# Side-chain swaps in a minibinder against a Flavobacterium PepSY domain-containing protein

Target sequence: MRKFDLKAFSKNKKNKNYYRYIKINDEGATIETYLIENKDSYQETIVYLNTPIKKRYMYDKYTLNIIKEISSFYDCIIGFRREYNEDGVLIVEIDNDAPYKFSWQNLVKKMKTEYDIDLMDKLDQIKNNNSVSYLSRNSQKMQYDIRIPCEFIPHGFPEERFEIDATTGEIITHIKNKEKIYPNANRD

Starting binder sequence: MDDISDDDDFAFDTFLVYSLELLEARGLDFSDFEFFREGDVLIGRNKEGIVLDKRLSEPPNNIRFERV

A model of the two together, with the target as the first chain:
């Protein structure tokens, strides 16, 4: 059962209600961890510094037991949301990916293959001047929405934008440099 | 806009992390702020009259910083 390490938090936070630190985890990834004390809970946010992945854990303030966990890919909630009761027993498990037949992993492959944009490598994005500033999805439109800031364009769009069907993976809208890019039909 | 959700906790937690980074960049102490939700707006406020706010309908990094 996952528990919040209150003893370490209390020692390291000094007189603040939060503590943040960077480390290399057991898998070799560089992460930054944010520990924040709230009114009724403790929050742990793990940010992978070179990828768009975050993991979040919420802990009951008195029992210190985990009560909720979720993961994100940019602004998309992905994978399973899990909630636990006071005894640490799993009571809610929701697959946040289930509505989207074209998965976020498929989106990563598509953007790398078709546009040479590596959604999983933020350093590569910086080097290639295609840093993704916003990536979300929603089940009402069933679309992914990707935004990449453009350099100075005084009379055009300030960003490149993709709207991609979250069922089929097809480009619905692509706007770049004042020009709307129409995706090719499959028969061409 | 994200999925319709009981994921207001996710949006709130994201707001806390972004606010922490924003406040530290401005030399302000995150611990001096109270954070809460008021309708469709997430708010951080200290006793000196500094206010952070973020509308739930906007991207998570779109935090307004105001001195009152």
């Amino acid at each position: 059962m996952r528990k919040f390490d209150l003893k370490a938090f209390s020692k390291n936070k000094k007189n603040k209600n939060y503590y943040r630190y960077i480390k290399i985890n057991d898998e070799g990834a560089t992460i930054e961890t944010y520990l924040i004390e709230n009114k009724d809970s403790y929050q742990e946010t793990i940010v992978y510094l070179n990828t768009p992945i975050k993991k979040r854990y919420m802990y009951d303030k008195y029992t210190l037991n985990i009560i909720k966990e979720i993961s994100s890919f940019y602004d998309c909630i992905i994978g399973f949301r899990r909630e636990y009761n006071e005894d640490g027993v799993l009571i809610v498990e929701i697959d946040n990916d289930a509505p989207y037949k074209f998965s976020w992993q498929n989106l990563v492959k598509k953007m790398k293959t078709e546009y040479d944009i590596d959604l999983m490598d933020k350093l590569d994005q910086i080097k290639n001047n295609n840093s993704v500033s916003y990536l979300s999805r929603n089940s009402q439109k069933m679309q992914y929405d990707i935004r990449i800031p453009c350099e100075f364009i005084p009379h055009g769009f300030p960003e490149e934008r993709f709207e991609i069907d979250a069922t089929t993976g097809e480009i619905i809208t692509h706007i770049k440099n004042k020009e709307k890019i129409y995706p090719n039909a499959n028969r061409d | 806009m994200d999925d319709i959700s009981d994921d207001d906790d996710f949006a709130f937690d994201t707001f806390l992390v972004y606010s922490l980074e924003l406040l530290e960049a401005r030399g302000l102490d995150f611990s001096d702020f109270e954070f809460f939700r008021e309708g469709d707006v997430l708010i951080g406020r200290n006793k000196e009259g500094i206010v952070l706010d973020k509308r739930l309908s906007e991207p998570p990094n779109n935090i307004r910083f105001e001195r009152v």

The target is a PepSY domain-containing protein from Flavobterium's namesake genus, and the sequence shown may be a single domain of it. The site lies mostly on β-strands, where the target's Y18, Y34 and I36 sit among polar and basic side chains such as Q43, R56 and K68. The 68-residue binder lays its first helix on these strands, and its loops reach the surrounding surface.

All structures and binding outcomes here come from computation, and none has been measured. Each trial makes one or more swaps in the incumbent, the best design so far, and is compared with it.

## The first helix and its flanking loops

Trial 1 makes L16->Q in the first helix, where the leucine rests against target I36. The variant is a better predicted binder and becomes the incumbent. Glutamine keeps the I36 contact and adds hydrogen bonds to target N38 and Q43, although binder D6 loses its salt bridge to target R81. The amide probably suits a spot where a hydrophobic patch meets polar side chains.

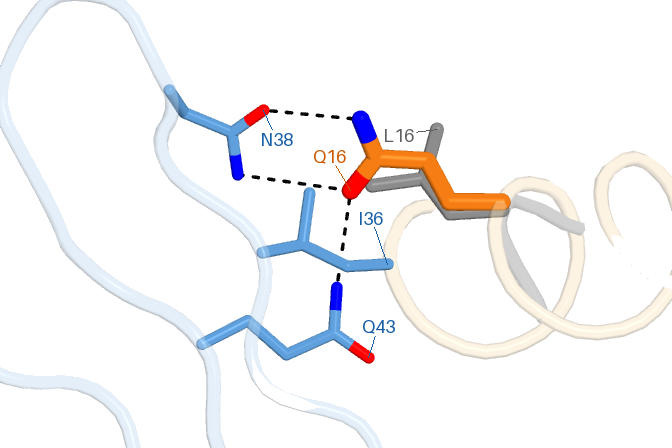
L16->Q, with the old side chain in gray, the new one in orange and target I36, N38 and Q43 in blue. The close-ups each come from a single predicted structure, whose polar contacts are dashed; a bond that most other predictions lack is treated as absent in the text.

Trial 2 tests D9->E/E24->D in the same helix. Binder D9 touches target M58 and pairs with K68, while binder E24 hydrogen-bonds to target Y18 and pairs with R20. Predicted binding is about the same, so the incumbent stays. The salt bridges survive, but the shorter D24 gives up the bond to Y18. Charge may matter more than exact length at these positions.

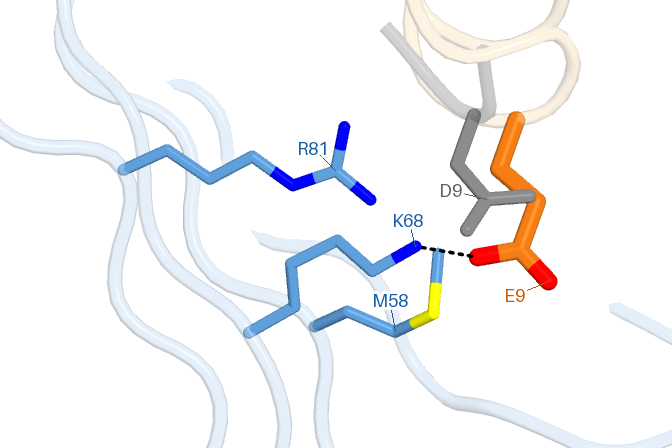
D9->E beside target M58, K68 and R81.

Trial 3 combines D7->E/D9->L. Binder D7, in the loop before the helix, only grazes target R81, whereas D9 engages target M58 and K68. The result is a poorer predicted binder and is set aside. E7 brushes target I77, L9 scarcely reaches K68, and binder Q16 loses its bond to target Q43. Removing the acid opposite K68 is a plausible cause, though neither swap is tested alone.

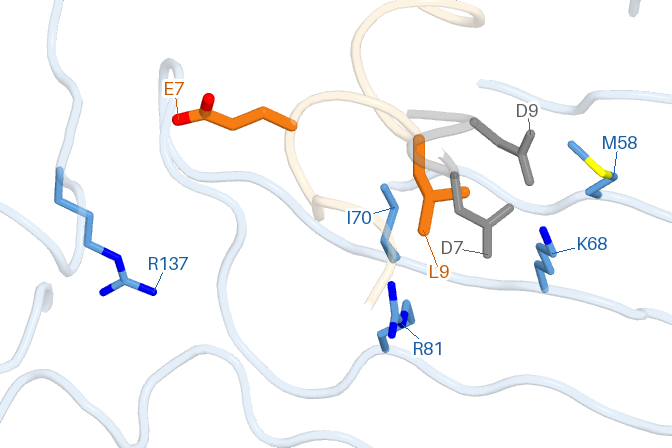
D7->E/D9->L with target M58, K68, I70, R81 and R137.

Trial 4 alters two loops with S31->D/N61->H. Binder S31 lies against target K16 and hydrogen-bonds to the backbone and side chain of N17; binder N61 skims target S133. This pair makes a poorer predicted binder and is dropped. D31 contacts target K16, N17 and Y18 but loses the bond to the N17 side chain, and binder E24 loses its bond to Y18. H61 remains marginal, so the contacts point tentatively to position 31.

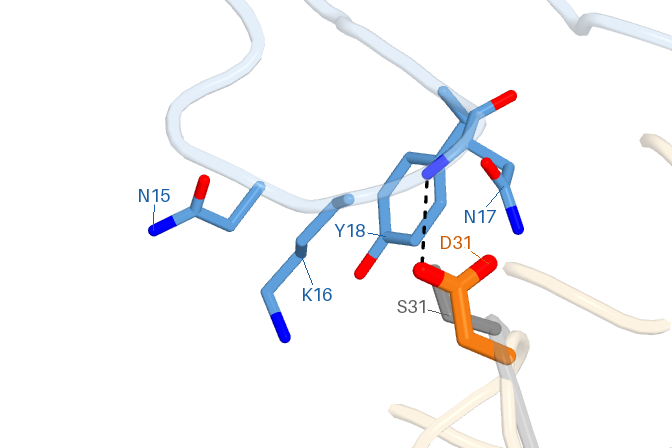
S31->D next to target N15, K16, N17 and Y18.

Trial 5 introduces Q16->M/P59->S. The glutamine touches target I36 and bonds to N38 and Q43, while the loop proline sits against target Y134. The variant is a poorer predicted binder than the incumbent, which is retained. Methionine lies on I36 and N38 without hydrogen bonds, and serine makes no lasting contact. Either loss could be responsible, and new salt bridges to target R81 and R20 apparently do not compensate.

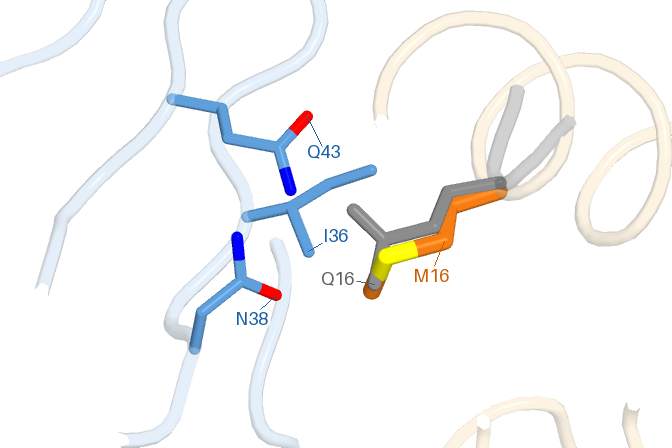
Q16->M among target I36, N38 and Q43.

## The helix face around target R56

Trial 6 makes F10->W at a helix position whose ring contacts target R56, I70, S72 and I77. It yields a comparable predicted binder, and F10 stays. Tryptophan keeps R56 and I70, with a backbone hydrogen bond to R56, but leaves S72 and I77, while binder D9 comes off target M58. The larger ring seems to be tolerated without adding useful packing.

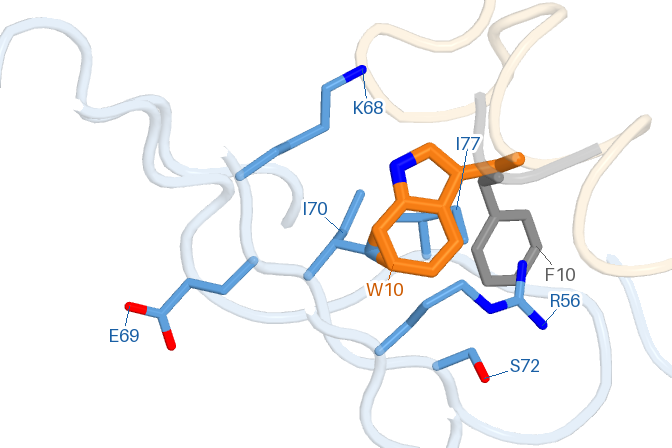
F10->W with target R56, I70, S72 and I77.

Trial 7 changes neighboring helical turns with D13->M/V17->I. Binder D13 touches and hydrogen-bonds to target Q43, and V17 rests on target Y34 and T45. A far better predicted binder results, and both swaps are carried forward. M13 extends across target Q43, R56 and M58, I17 keeps the valine's partners, and binder E21 gains a salt bridge to target R20. Replacing a short acid, which is costly to bury, with a flexible nonpolar chain is the likelier explanation, but the trial does not separate the swaps.

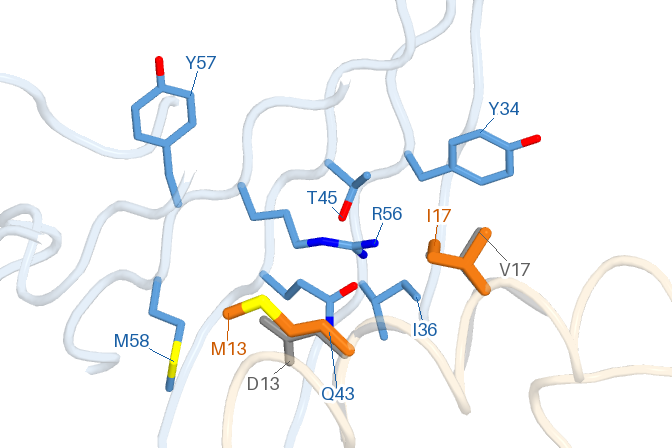
D13->M/V17->I facing target Y34, Q43, T45, R56 and M58.

## Loops at the rim of the site

Trial 8 makes P60->D, replacing a loop proline that sits against target D75 and Y134. The variant is a poorer predicted binder and is not kept. The packing disappears, and the new carboxylate lies near that of D75; binder E21 also ends up near the like-charged target E32. Repulsion and lost packing probably both contribute.

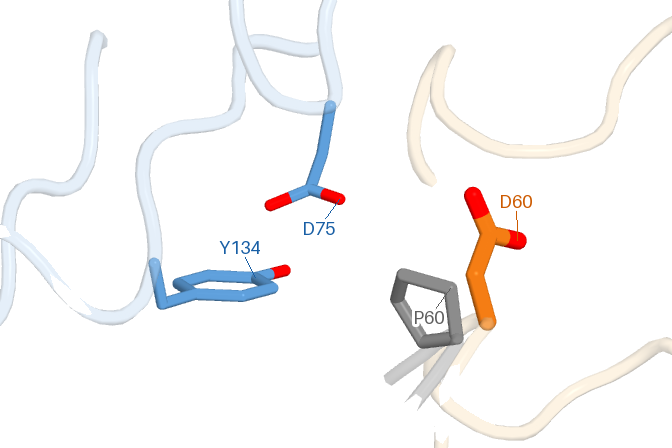
P60->D beside target D75 and Y134.

Trial 9 tests D29->W at a loop aspartate that forms a salt bridge with target K16. This gives a poorer predicted binder, so D29 remains. Tryptophan leans on K16, while binder S31 loses its own contact with that lysine. A bulky ring appears to be an inadequate substitute for the charge pair.

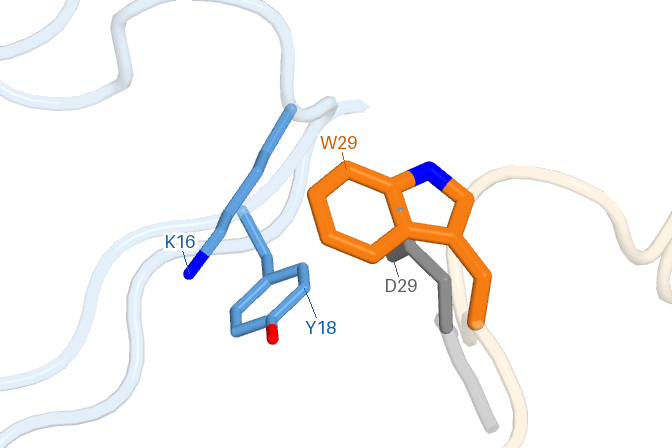
D29->W near target K16 and Y18.

Trial 10 makes S31->D alone, at the serine that touches target K16 and bonds to N17. The outcome is a poorer predicted binder, and the incumbent stands. As in trial 4, the bond to the N17 side chain is lost, along with that between binder E24 and target Y18. The swap is thus unfavorable even without N61->H, which suggests that a small hydroxyl, able to donate a hydrogen bond, fits this target loop better than a carboxylate.

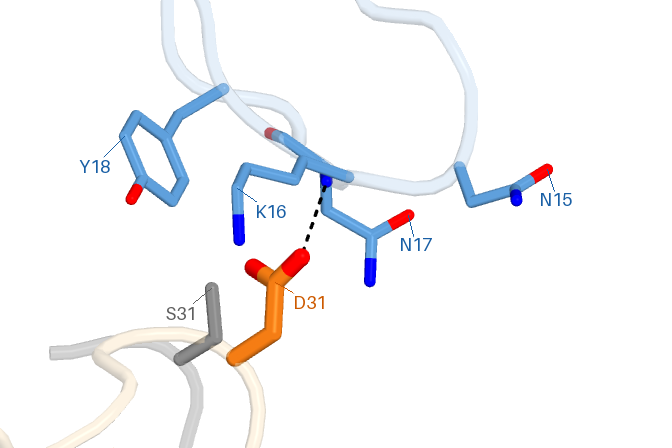
S31->D with target N15, K16, N17 and Y18.

## The binder's N-terminal segment

Trial 11 makes D2->I, where the aspartate has only a glancing contact with target Q140. The variant is neither a better nor a poorer predicted binder and is not adopted. Isoleucine finds no steady partner, so position 2 probably contributes little in this arrangement of the terminus.

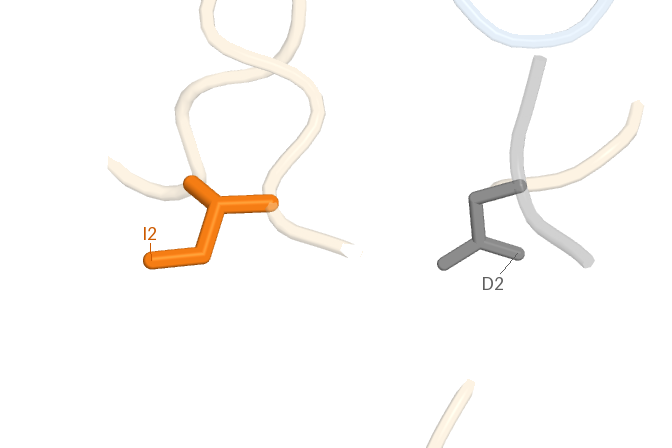
D2->I, with the old binder overlaid on the new pose and no target residue near enough to draw.

Trial 12 pairs D3->N/I17->V. In the incumbent, D3 lightly brushes target R137, N138 and Q140, and I17 rests on target Y34 and T45. The pair produces a better predicted binder, which takes over as the incumbent. V17 keeps the same partners, while N3 settles against target D75 and S136 and bonds to the backbone of R137.

Nearby contacts shift too. Binder M1 meets target R81, and binder D2 bonds to target Y100 and pairs backbone to backbone with I77, while binder F10 leaves target S72 and I77. A neutral amide may let the acidic terminus approach target D75, although a contribution from the restored valine cannot be excluded.

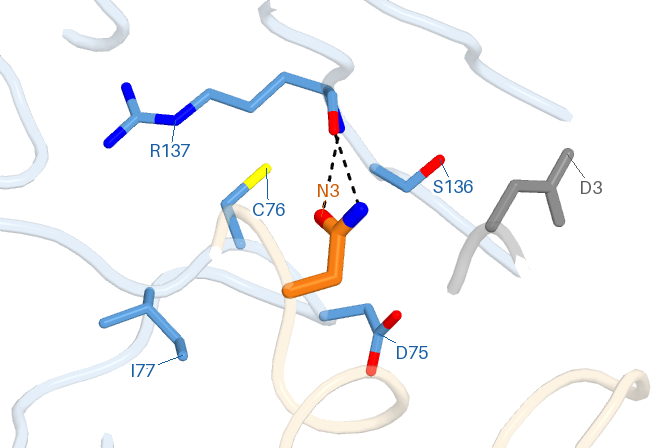
D3->N near target D75, I77, S136 and R137, with the old binder overlaid on the new pose.

## Peripheral positions and the terminus

Trial 13 tests D53->E/E58->Q, in the binder's third strand and a following loop; neither residue holds a contact with the target. Predicted binding is essentially unchanged, and so is the incumbent. The new side chains also stay unengaged, which likely explains the lack of effect.

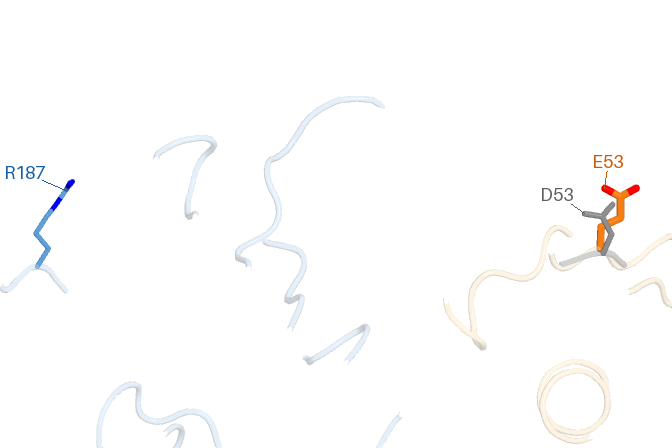
D53->E with target R187.

Trial 14 makes N61->A at the loop asparagine that skims target S133. The variant is a similar predicted binder and is not carried forward. Alanine has no persistent contact, suggesting that the light touch on S133 is dispensable.

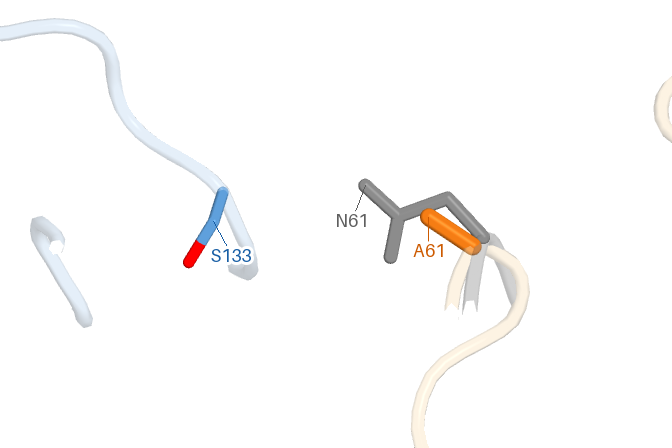
N61->A near target S133.

Trial 15 combines D2->E/D53->R. Binder D2 now hydrogen-bonds to target I77, Y100 and S139 and lies against N138, while D53 has no steady partner. The result is an equivalent predicted binder, leaving the incumbent in place. E2 reproduces the aspartate's contacts and R53 stays free, so either acid seems to serve at position 2. A new bond from binder Y18 to target K54 brings no evident benefit.

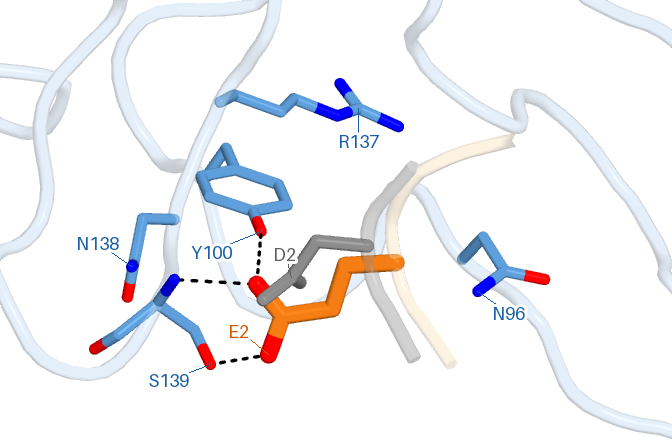
D2->E among target N96, Y100, R137, N138 and S139.

## The middle of the helix

Trial 16 makes M13->W, where the methionine lies on target Q43 and R56. Tryptophan gives a poorer predicted binder, and M13 is retained. The ring contacts target Q43, Y57 and M58 but leaves R56; binder F10 also loses target E69, and binder V17 loses target T45. The rigid indole probably unsettles neighboring helical turns where methionine can adapt to the surface.

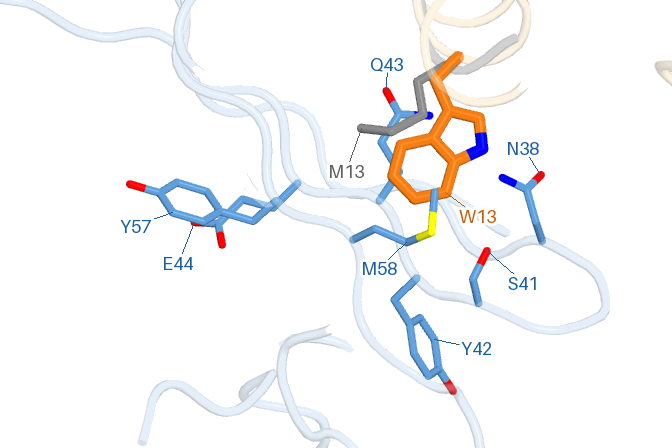
M13->W with target Q43, Y57, M58 and their neighbors.

## What the target wants from a binder

The best design overall comes from trial 12. It carries D3->N/D13->M/L16->Q, is a far better predicted binder than the start, and has a confidently modelled interface.

Final binder sequence: MDNISDDDDFAFMTFQVYSLELLEARGLDFSDFEFFREGDVLIGRNKEGIVLDKRLSEPPNNIRFERV

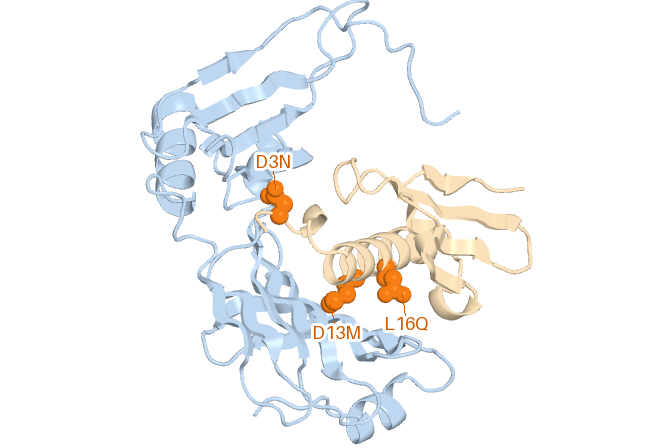
The final complex, with the target in pale blue, the binder in pale orange and side chains that differ from the start as orange spheres.

The predictions favor a helix with a nonpolar face against the target's strands. It has an aromatic ring at binder position 10 over target R56 and I70, a flexible methionine at 13 over target Q43 and R56, and valine or isoleucine at 17 over target Y34 and T45. Binder L20, never varied, extends this face. Along its borders they favor polar partners: glutamine at 16 for target N38, and acids at 9 and 24 for target K68 and R20.

In the binder's loops, the favored residues are aspartate at 29 and serine at 31, near target K16 and N17, and prolines at 59 and 60 against target Y134. The preferred terminus has asparagine at 3 and an acid at 2, and forms backbone hydrogen bonds with target D75 and I77. Binder positions 53, 58 and 61 appear to matter little.

The predictions disfavor tryptophan at binder positions 13 and 29 and aspartate at 31 and 60, the last placing like charge beside target D75. Less certainly, because the evidence comes from paired swaps, they also disfavor giving up the acid at 9, the amide at 16 or the proline at 59.